Nanobody variants against a streptococcal Rgg regulator

The target is the HTH-type transcriptional regulator Rgg C-terminal domain-containing protein from Streptococcus.

Target sequence: MNTKTISLLYRAVINKTRHFLKTDMGTHRVIPLYLFNLELLLKNNLLDSAQFFIDDLENLLTRQGYYFEKNYLLFLKGIYLIKTNQVELGKKECSKAMRICKEYNDSDTIEKLSKTFKSDFVI

Starting nanobody, numbered sequentially rather than by an antibody scheme: EVQLVESGGGLVQPGRSLTLSCAASGFDVRKTYMGWYRQAPGKQRELVAAIIFKSTQYADSVKGRFTISRDNAKNSIYLQMNSLRPEDTALYYCAAQIDMTSNELYWGQGTQVTVSS

This is the structural model for those sequences.
């Protein structure tokens, strides 16, 4: 899937899921999809699209009960910062996110993020 | 048009507080890496504090004393400087990374902070 197609798919996902954001249950159901799409944008260096998504996700995840999702976003934000030439701050955010995963014993998330972004961040 | 307008500098006594403001236009501060840098006479310009999204960064010399913040409605960032010391005397600049593919910063003109008894 090319970068132009990925960008168009991202916008379609937002448009199709907007109504779920009207309720807490709907929001809970779509957050994993949004985090996956942000991950894909970052993998493909669609950084301007990733910028908008990070801001929206940070605001959405201020709600109580999204501890793991906030931490996952913290790591992805770190990757964004590394890719946008704020390398020291980005590494700090990624390291914080990985430390929190370790505190939660979330080895699946550590393994996934380490493999996905190995070329951007080494634990 | 990108514009950074700094204010709030001045002469203060050691131990006192001062708040710097930077009003931005032409871009959204919420999504932009922005910061405060300072340059004392005869020294290199150094990062004081930076903010992007909900992430912040501070120089070791100011941690616990200075706080960077953002007001999205006013499209502005601030630097709250507490427990000021003579060594904080410098010209303070607001800066922004306008082009995310570049590490080049866009600079304001600076506001002077002087800490003297």
């Amino acid at each position: 899937m090319n970068t132009k197609t990925i960008s168009l798919l991202y916008r379609a996902v937002i448009n199709k899921t907007r109504h779920f954001l009207k309720t807490d249950m709907g929001t809970h159901r779509v957050i994993p999809l949004y985090l996956f799409n942000l991950e894909l944008l970052l993998k493909n260096n669609l950084l301007d699209s990733a910028q908008f998504f990070i801001d929206d996700l940070e605001n959405l995840l201020t709600r109580q009960g999204y501890y793991f999702e906030k931490n996952y976003l913290l790591f992805l934000k770190g990757i964004y910062l590394i890719k946008t030439n704020q390398v020291e701050l980005g590494k700090k955010e990624c390291s914080k996110a990985m430390r929190i995963c370790k505190e939660y014993n979330d080895s699946d998330t550590i393994e996934k993020l380490s493999k996905t972004f190995k070329s951007d961040f080494v634990i | 048009e990108v514009q950074l307008v700094e204010s709030g500098g001045g002469l203060v006594q050691p131990g006192r507080s001062l708040t710097l403001s930077c009003a931005a236009s032409g871009f959204d501060v919420r999504k932009t890496y922005m910061g405060w840098y300072r340059q004392a006479p005869g020294k290199q310009r150094e990062l004081v504090a930076a903010i992007i999204f909900k992430s912040t960064q501070y120089a070791d010399s100011v941690k616990g004393r200075f706080t960077i913040s953002r007001d999205n409605a006013k499209n502005s960032i601030y630097l709250q400087m507490n427990s000021l010391r003579p060594e904080d005397t410098a010209l303070y600049y607001c800066a922004a990374q306008i082009d995310m593919t570049s590490n080049e910063l866009y600079w304001g003109q600076g506001t002077q902070v002087t800490v003297s008894s």

All structures and binding effects described here are inferred by computation rather than observed in experiments.

The first variant is Y33F/T56S/M100E, and its predicted affinity for the target is worse than that of the starting design. Before the change, Y33 in CDR1 rests against target Q86 and L89, T56 in CDR2 only grazes target L89, and M100 in CDR3 lies against target L47, D48 and T84. The variant cannot be placed reliably on the target. A glutamate near target D48 may be repelled, but the three substitutions are not tested separately. The starting design stays.

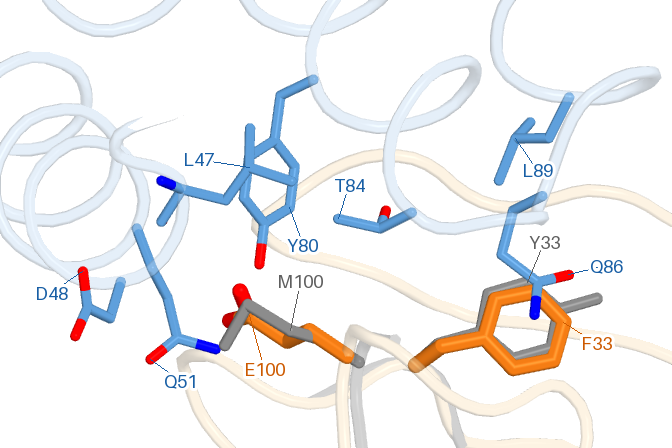
M100E and Y33F laid onto the earlier design's pose near target L47, D48, T84, Q86 and L89, with old side chains gray, new ones orange and target residues blue. These views use one predicted model apiece and draw its polar contacts as dashes; a bond that most other predictions lack is treated as absent in the text.

The K54S variant seemingly has higher predicted affinity than the starting design. In CDR2, K54 leans on target E58 and hydrogen bonds to it through the backbone. Serine keeps the backbone bond and adds hydrogen bonds to target E58 and K77. A small hydroxyl probably suits this charged pair better than a lysine, which brings its own positive charge near target K77. This becomes the best design so far.

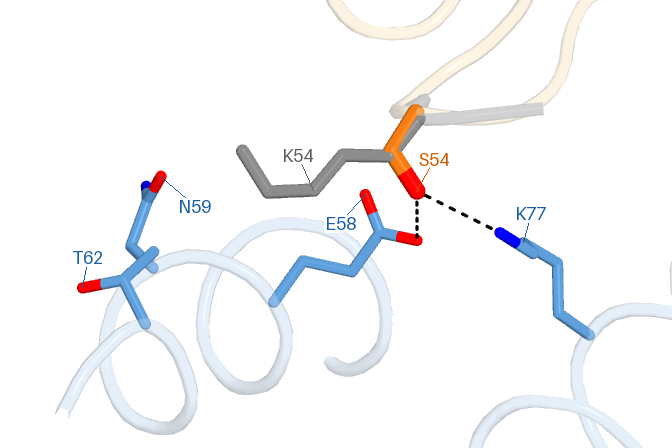
K54S with target E58, N59, T62 and K77.

As a result of S54W, a great deal of predicted affinity is lost. Tryptophan removes the hydroxyl that bonds to target E58 and K77, and its large ring may not fit beside them, though there is no dependable model of the complex to confirm this. The binder keeps S54.

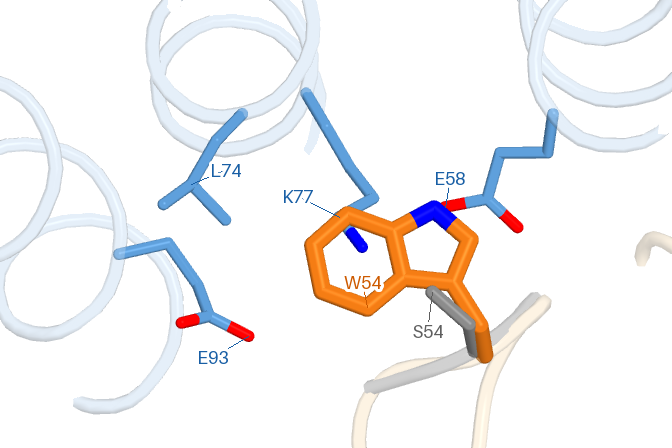
S54W laid onto the earlier design's pose, with target E58, L74, K77 and E93.

Consider K31Y/Q57Y, which is predicted to bind far worse than the best design so far. Binder K31 lies along target Q51, F52 and D55, with a backbone hydrogen bond to Q51, while binder Q57 touches target L89. With both tyrosines present, the binding arrangement is uncertain. Lost charge near target D55 or added bulk at either site could be responsible, and the pair is dropped.

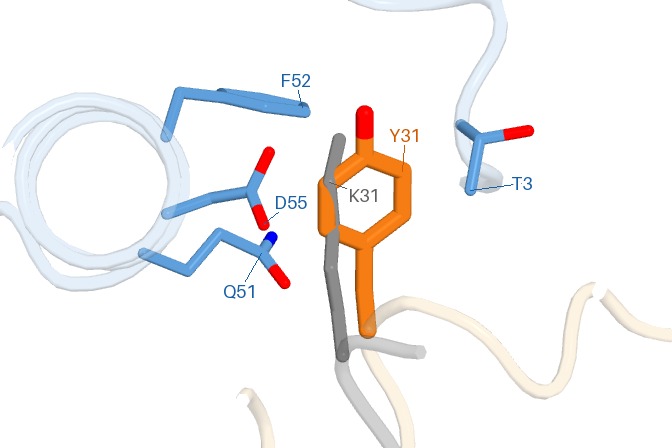
K31Y with target Q51, F52 and D55.

The model output for S54R/S55K/Q57Y is severely impaired binding. The two CDR2 serines normally hydrogen bond to a charged cluster on the target, S54 to E58 and K77, and S55 to K77 and E93. No reliable complex emerges for the variant. Long positive side chains might crowd this cluster and repel target K77 despite the nearby glutamates, and the tyrosine beside target L89 may also contribute. None of these substitutions is kept.

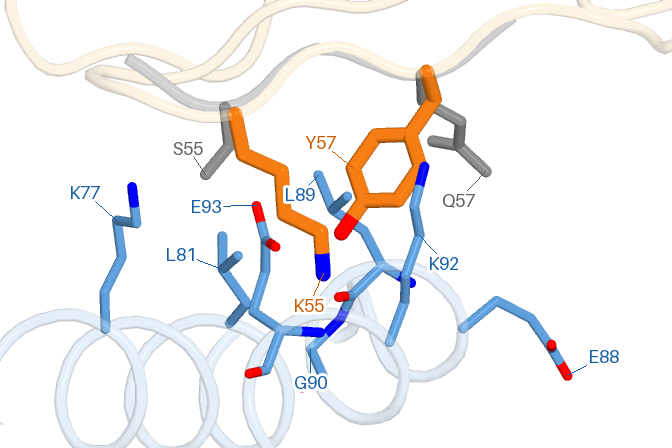
S55K and Q57Y laid onto the earlier design's pose, with target K77, L89, K92 and E93.

Next is K31F alone, and computed affinity is much worse. The substitution removes the positive side chain that lies against target Q51, F52 and D55, and where the ring would sit is unresolved. Losing an attraction to target D55 is one possible cost in this sequence background. The best design so far still carries only K54S.

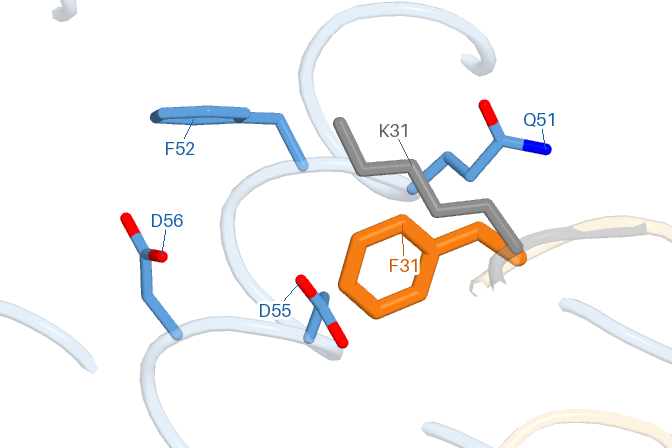
K31F laid onto the earlier design's pose, with target Q51, F52, D55 and D56.

Compared with the best design so far, the M100W variant appears to have far lower predicted affinity. The flexible methionine fits among target L47, D48 and T84, whereas the tryptophan variant finds no convincing placement. A broad, rigid ring is plausibly too large for this spot, and the substitution is set aside.

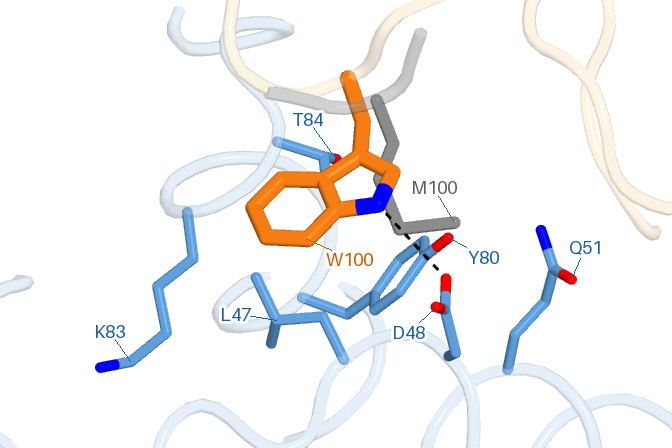
M100W with target L47, D48, Q51, Y80 and T84.

As a result of K31F/S55T/T101R, a large amount of predicted affinity is gained. Binder F31 lies against target Q51, F52 and D55, without the earlier backbone bond to Q51. T55 keeps the serine's hydrogen bonds to target K77 and E93 and its contact with L89, and R101 in CDR3 keeps the backbone bond to target N85. Binder R30 stops packing against target D55.

These contacts do not explain the size of the gain. Since K31F alone is strongly unfavorable, S55T, T101R or both apparently change how the ring is tolerated or outweigh its cost. All three substitutions are carried forward.

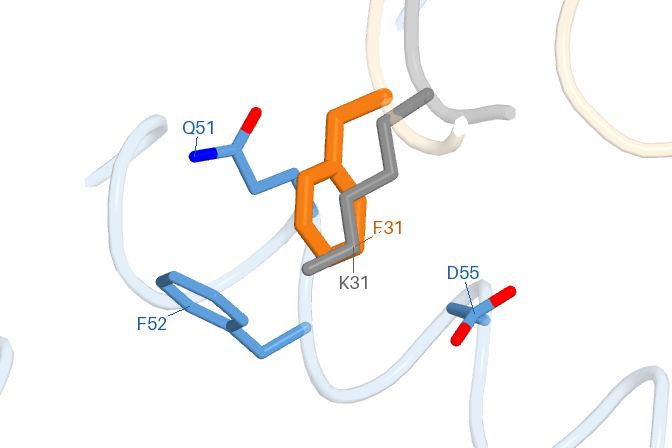
K31F with target Q51, F52 and D55.

Consider F31Y, which improves modelled binding. Tyrosine covers the same target residues, Q51, F52 and D55, and neighboring binder R30 regains its packing against D55. A ring with a polar tip may suit a patch that mixes aromatic and polar side chains. This becomes the best design so far, so the earlier result for K31Y/Q57Y does not reflect a general intolerance of tyrosine at position 31.

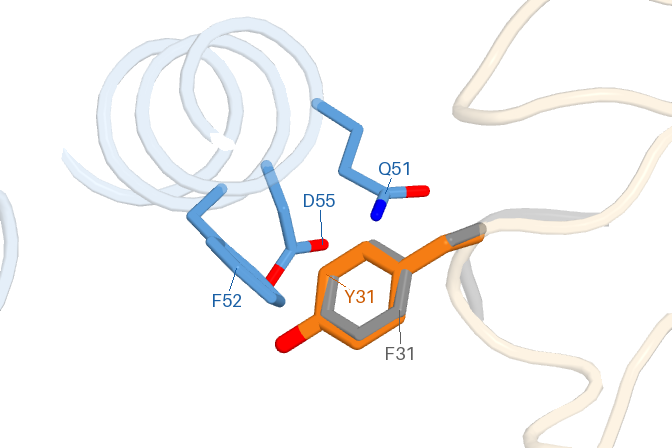
F31Y with target Q51, F52 and D55.

For F53M/Q57L, the model gives greatly impaired binding. F53 in CDR2 is nestled among target Q51, I54, D55, K77 and Y80, and binder Q57 meets target L89. The variant has no trustworthy bound structure. Methionine may fail to fill the space of the flat ring, although the effect of the leucine cannot be separated out. Both original residues stay.

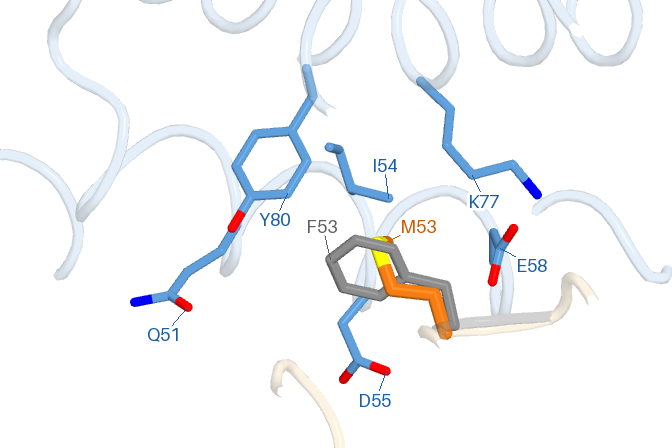
F53M laid onto the earlier design's pose, with target Q51, I54, D55, K77 and Y80.

The next variant is T55S/M100K, and predicted affinity improves. Returning binder position 55 to serine leaves its contacts unchanged. K100 gives up the methionine's packing against target L47 and D48, retains the contact with T84 and a backbone bond to N85, and forms new hydrogen bonds to target Q51 and Y80. These bonds offer a plausible explanation, but neither substitution is tested alone. Both enter the best design so far.

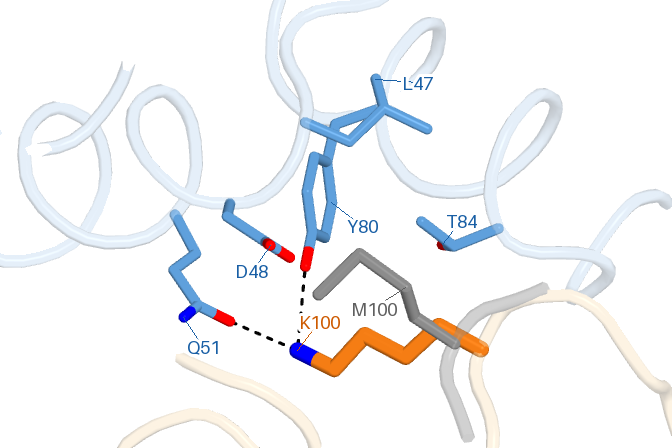
M100K with target L47, D48, Q51, Y80 and T84.

The S54T/R101K variant seemingly has about the same predicted affinity as the best design so far. Threonine preserves the hydrogen bonds to target E58 and K77 and adds some packing against E58. Binder position 101 bonds to target N85 through the backbone, which lysine does just as arginine does, with the same charge. The pair is not adopted.

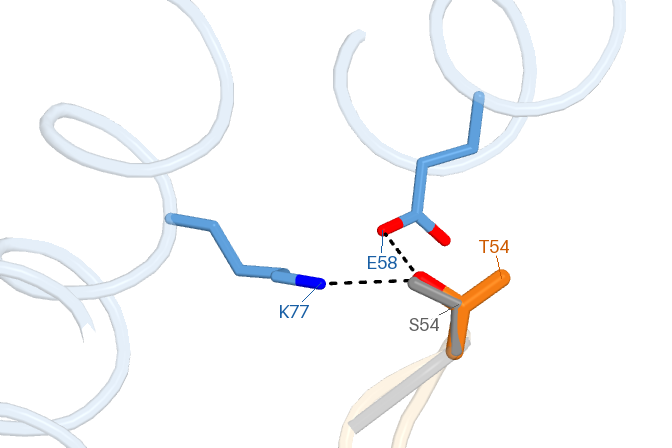
S54T with target E58 and K77.

With R30N/Q97Y, much of the computed affinity is lost. R30 in CDR1 forms a salt bridge with target D55, and Q97 in CDR3 hydrogen bonds to target Q86 and the backbone of T84. Asparagine cannot supply the charge, and tyrosine is unlikely to reproduce the glutamine's bonding geometry. Either could account for the loss, and the variant's position on the target is too uncertain to say more. It is discarded.

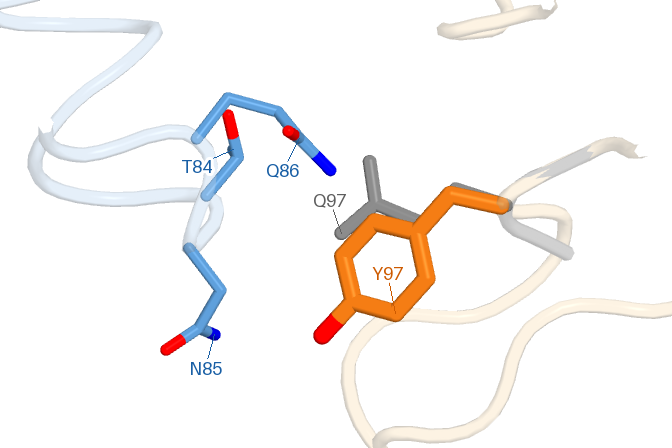
Q97Y laid onto the earlier design's pose, with target T84, N85 and Q86.

Consider S54T by itself, which leaves predicted binding essentially unchanged. The hydroxyl again bonds to target E58 and K77, and the extra methyl group brings contact with E58 but no evident benefit. This also suggests that R101K is close to neutral in the earlier pair. The binder retains serine.

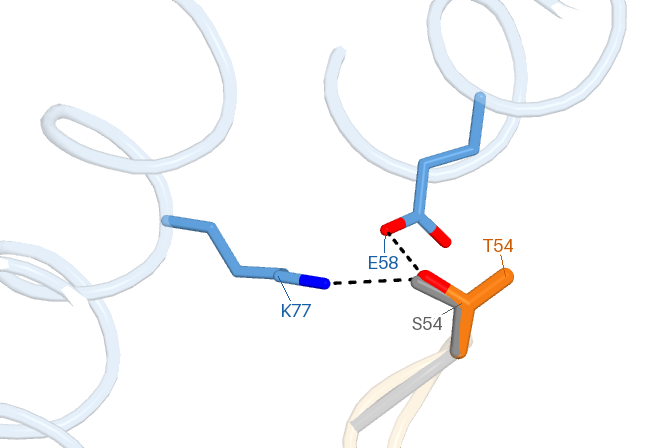
S54T beside target E58 and K77.

The model output for Y31N is sharply weakened binding. Tyrosine spans target Q51, F52 and D55, whereas the shorter asparagine reaches only Q51. Polarity alone therefore seems insufficient here, and the side chain probably needs enough surface to cover target F52 and D55. Y31 stays in the binder.

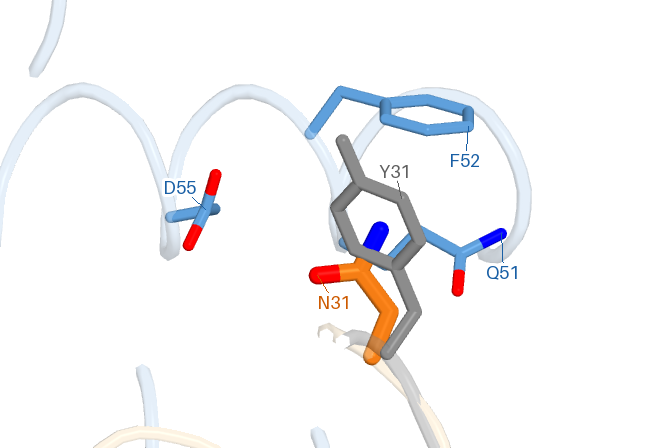
Y31N with target Q51, F52 and D55.

With K100Q, predicted affinity for the target worsens. Glutamine makes the same hydrogen bonds to target Q51 and Y80, the same contact with T84 and the same backbone bond to N85, so the contacts do not account for the difference. The lysine's positive charge may help, perhaps through longer-range attraction to target D48. The binder keeps K100.

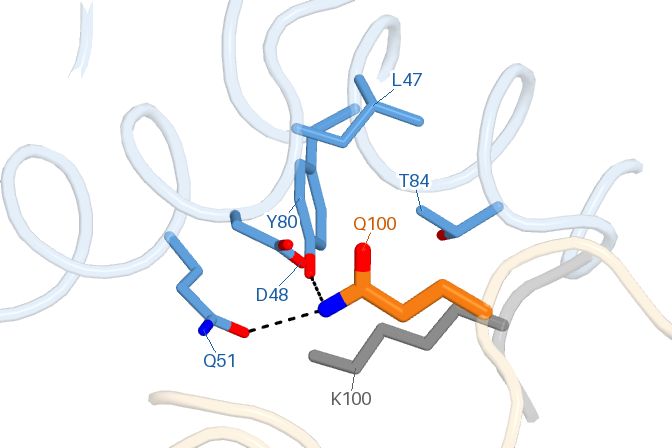
K100Q with target L47, D48, Q51, Y80 and T84.

The best design overall is the one reached with T55S/M100K, which differs from the start by K31Y/K54S/M100K/T101R. It is predicted to bind far better than the starting nanobody, and its interface is modelled with confidence.

Final sequence: EVQLVESGGGLVQPGRSLTLSCAASGFDVRYTYMGWYRQAPGKQRELVAAIIFSSTQYADSVKGRFTISRDNAKNSIYLQMNSLRPEDTALYYCAAQIDKRSNELYWGQGTQVTVSS

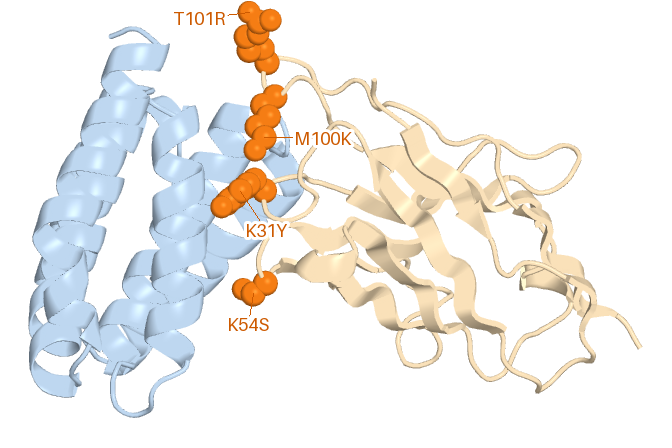
The whole final complex, with the target pale blue, the binder pale orange and the side chains that differ from the start shown as orange spheres.

The predictions favor a binder that covers the target's helical surface around Q51, F52 and D55 with aromatic side chains. Tyrosine does best at binder position 31, with phenylalanine behind it, although a ring's value there depends on the rest of the sequence. Binder F53 sits against target I54, K77 and Y80 close by, and R30 pairs with target D55. At binder positions 54 and 55, the favored side chains are serine or threonine, whose small hydroxyl groups bond to the target's E58, K77 and E93 cluster.

In CDR3, the predictions favor lysine at position 100, reaching target Q51 and Y80, and accept either arginine or lysine at 101. Binder Q97 bonds to target T84 and Q86, while Y33, I52 and Q57 cover target L81, Q86 and L89. The case for keeping these residues, as for R30 and F53, rests on modelled contacts and, for all but I52, on combined substitutions. The changes to avoid are bulky or long positive side chains at binder positions 54 and 55, a short side chain at 31, and tryptophan, glutamine or possibly an acidic residue at 100.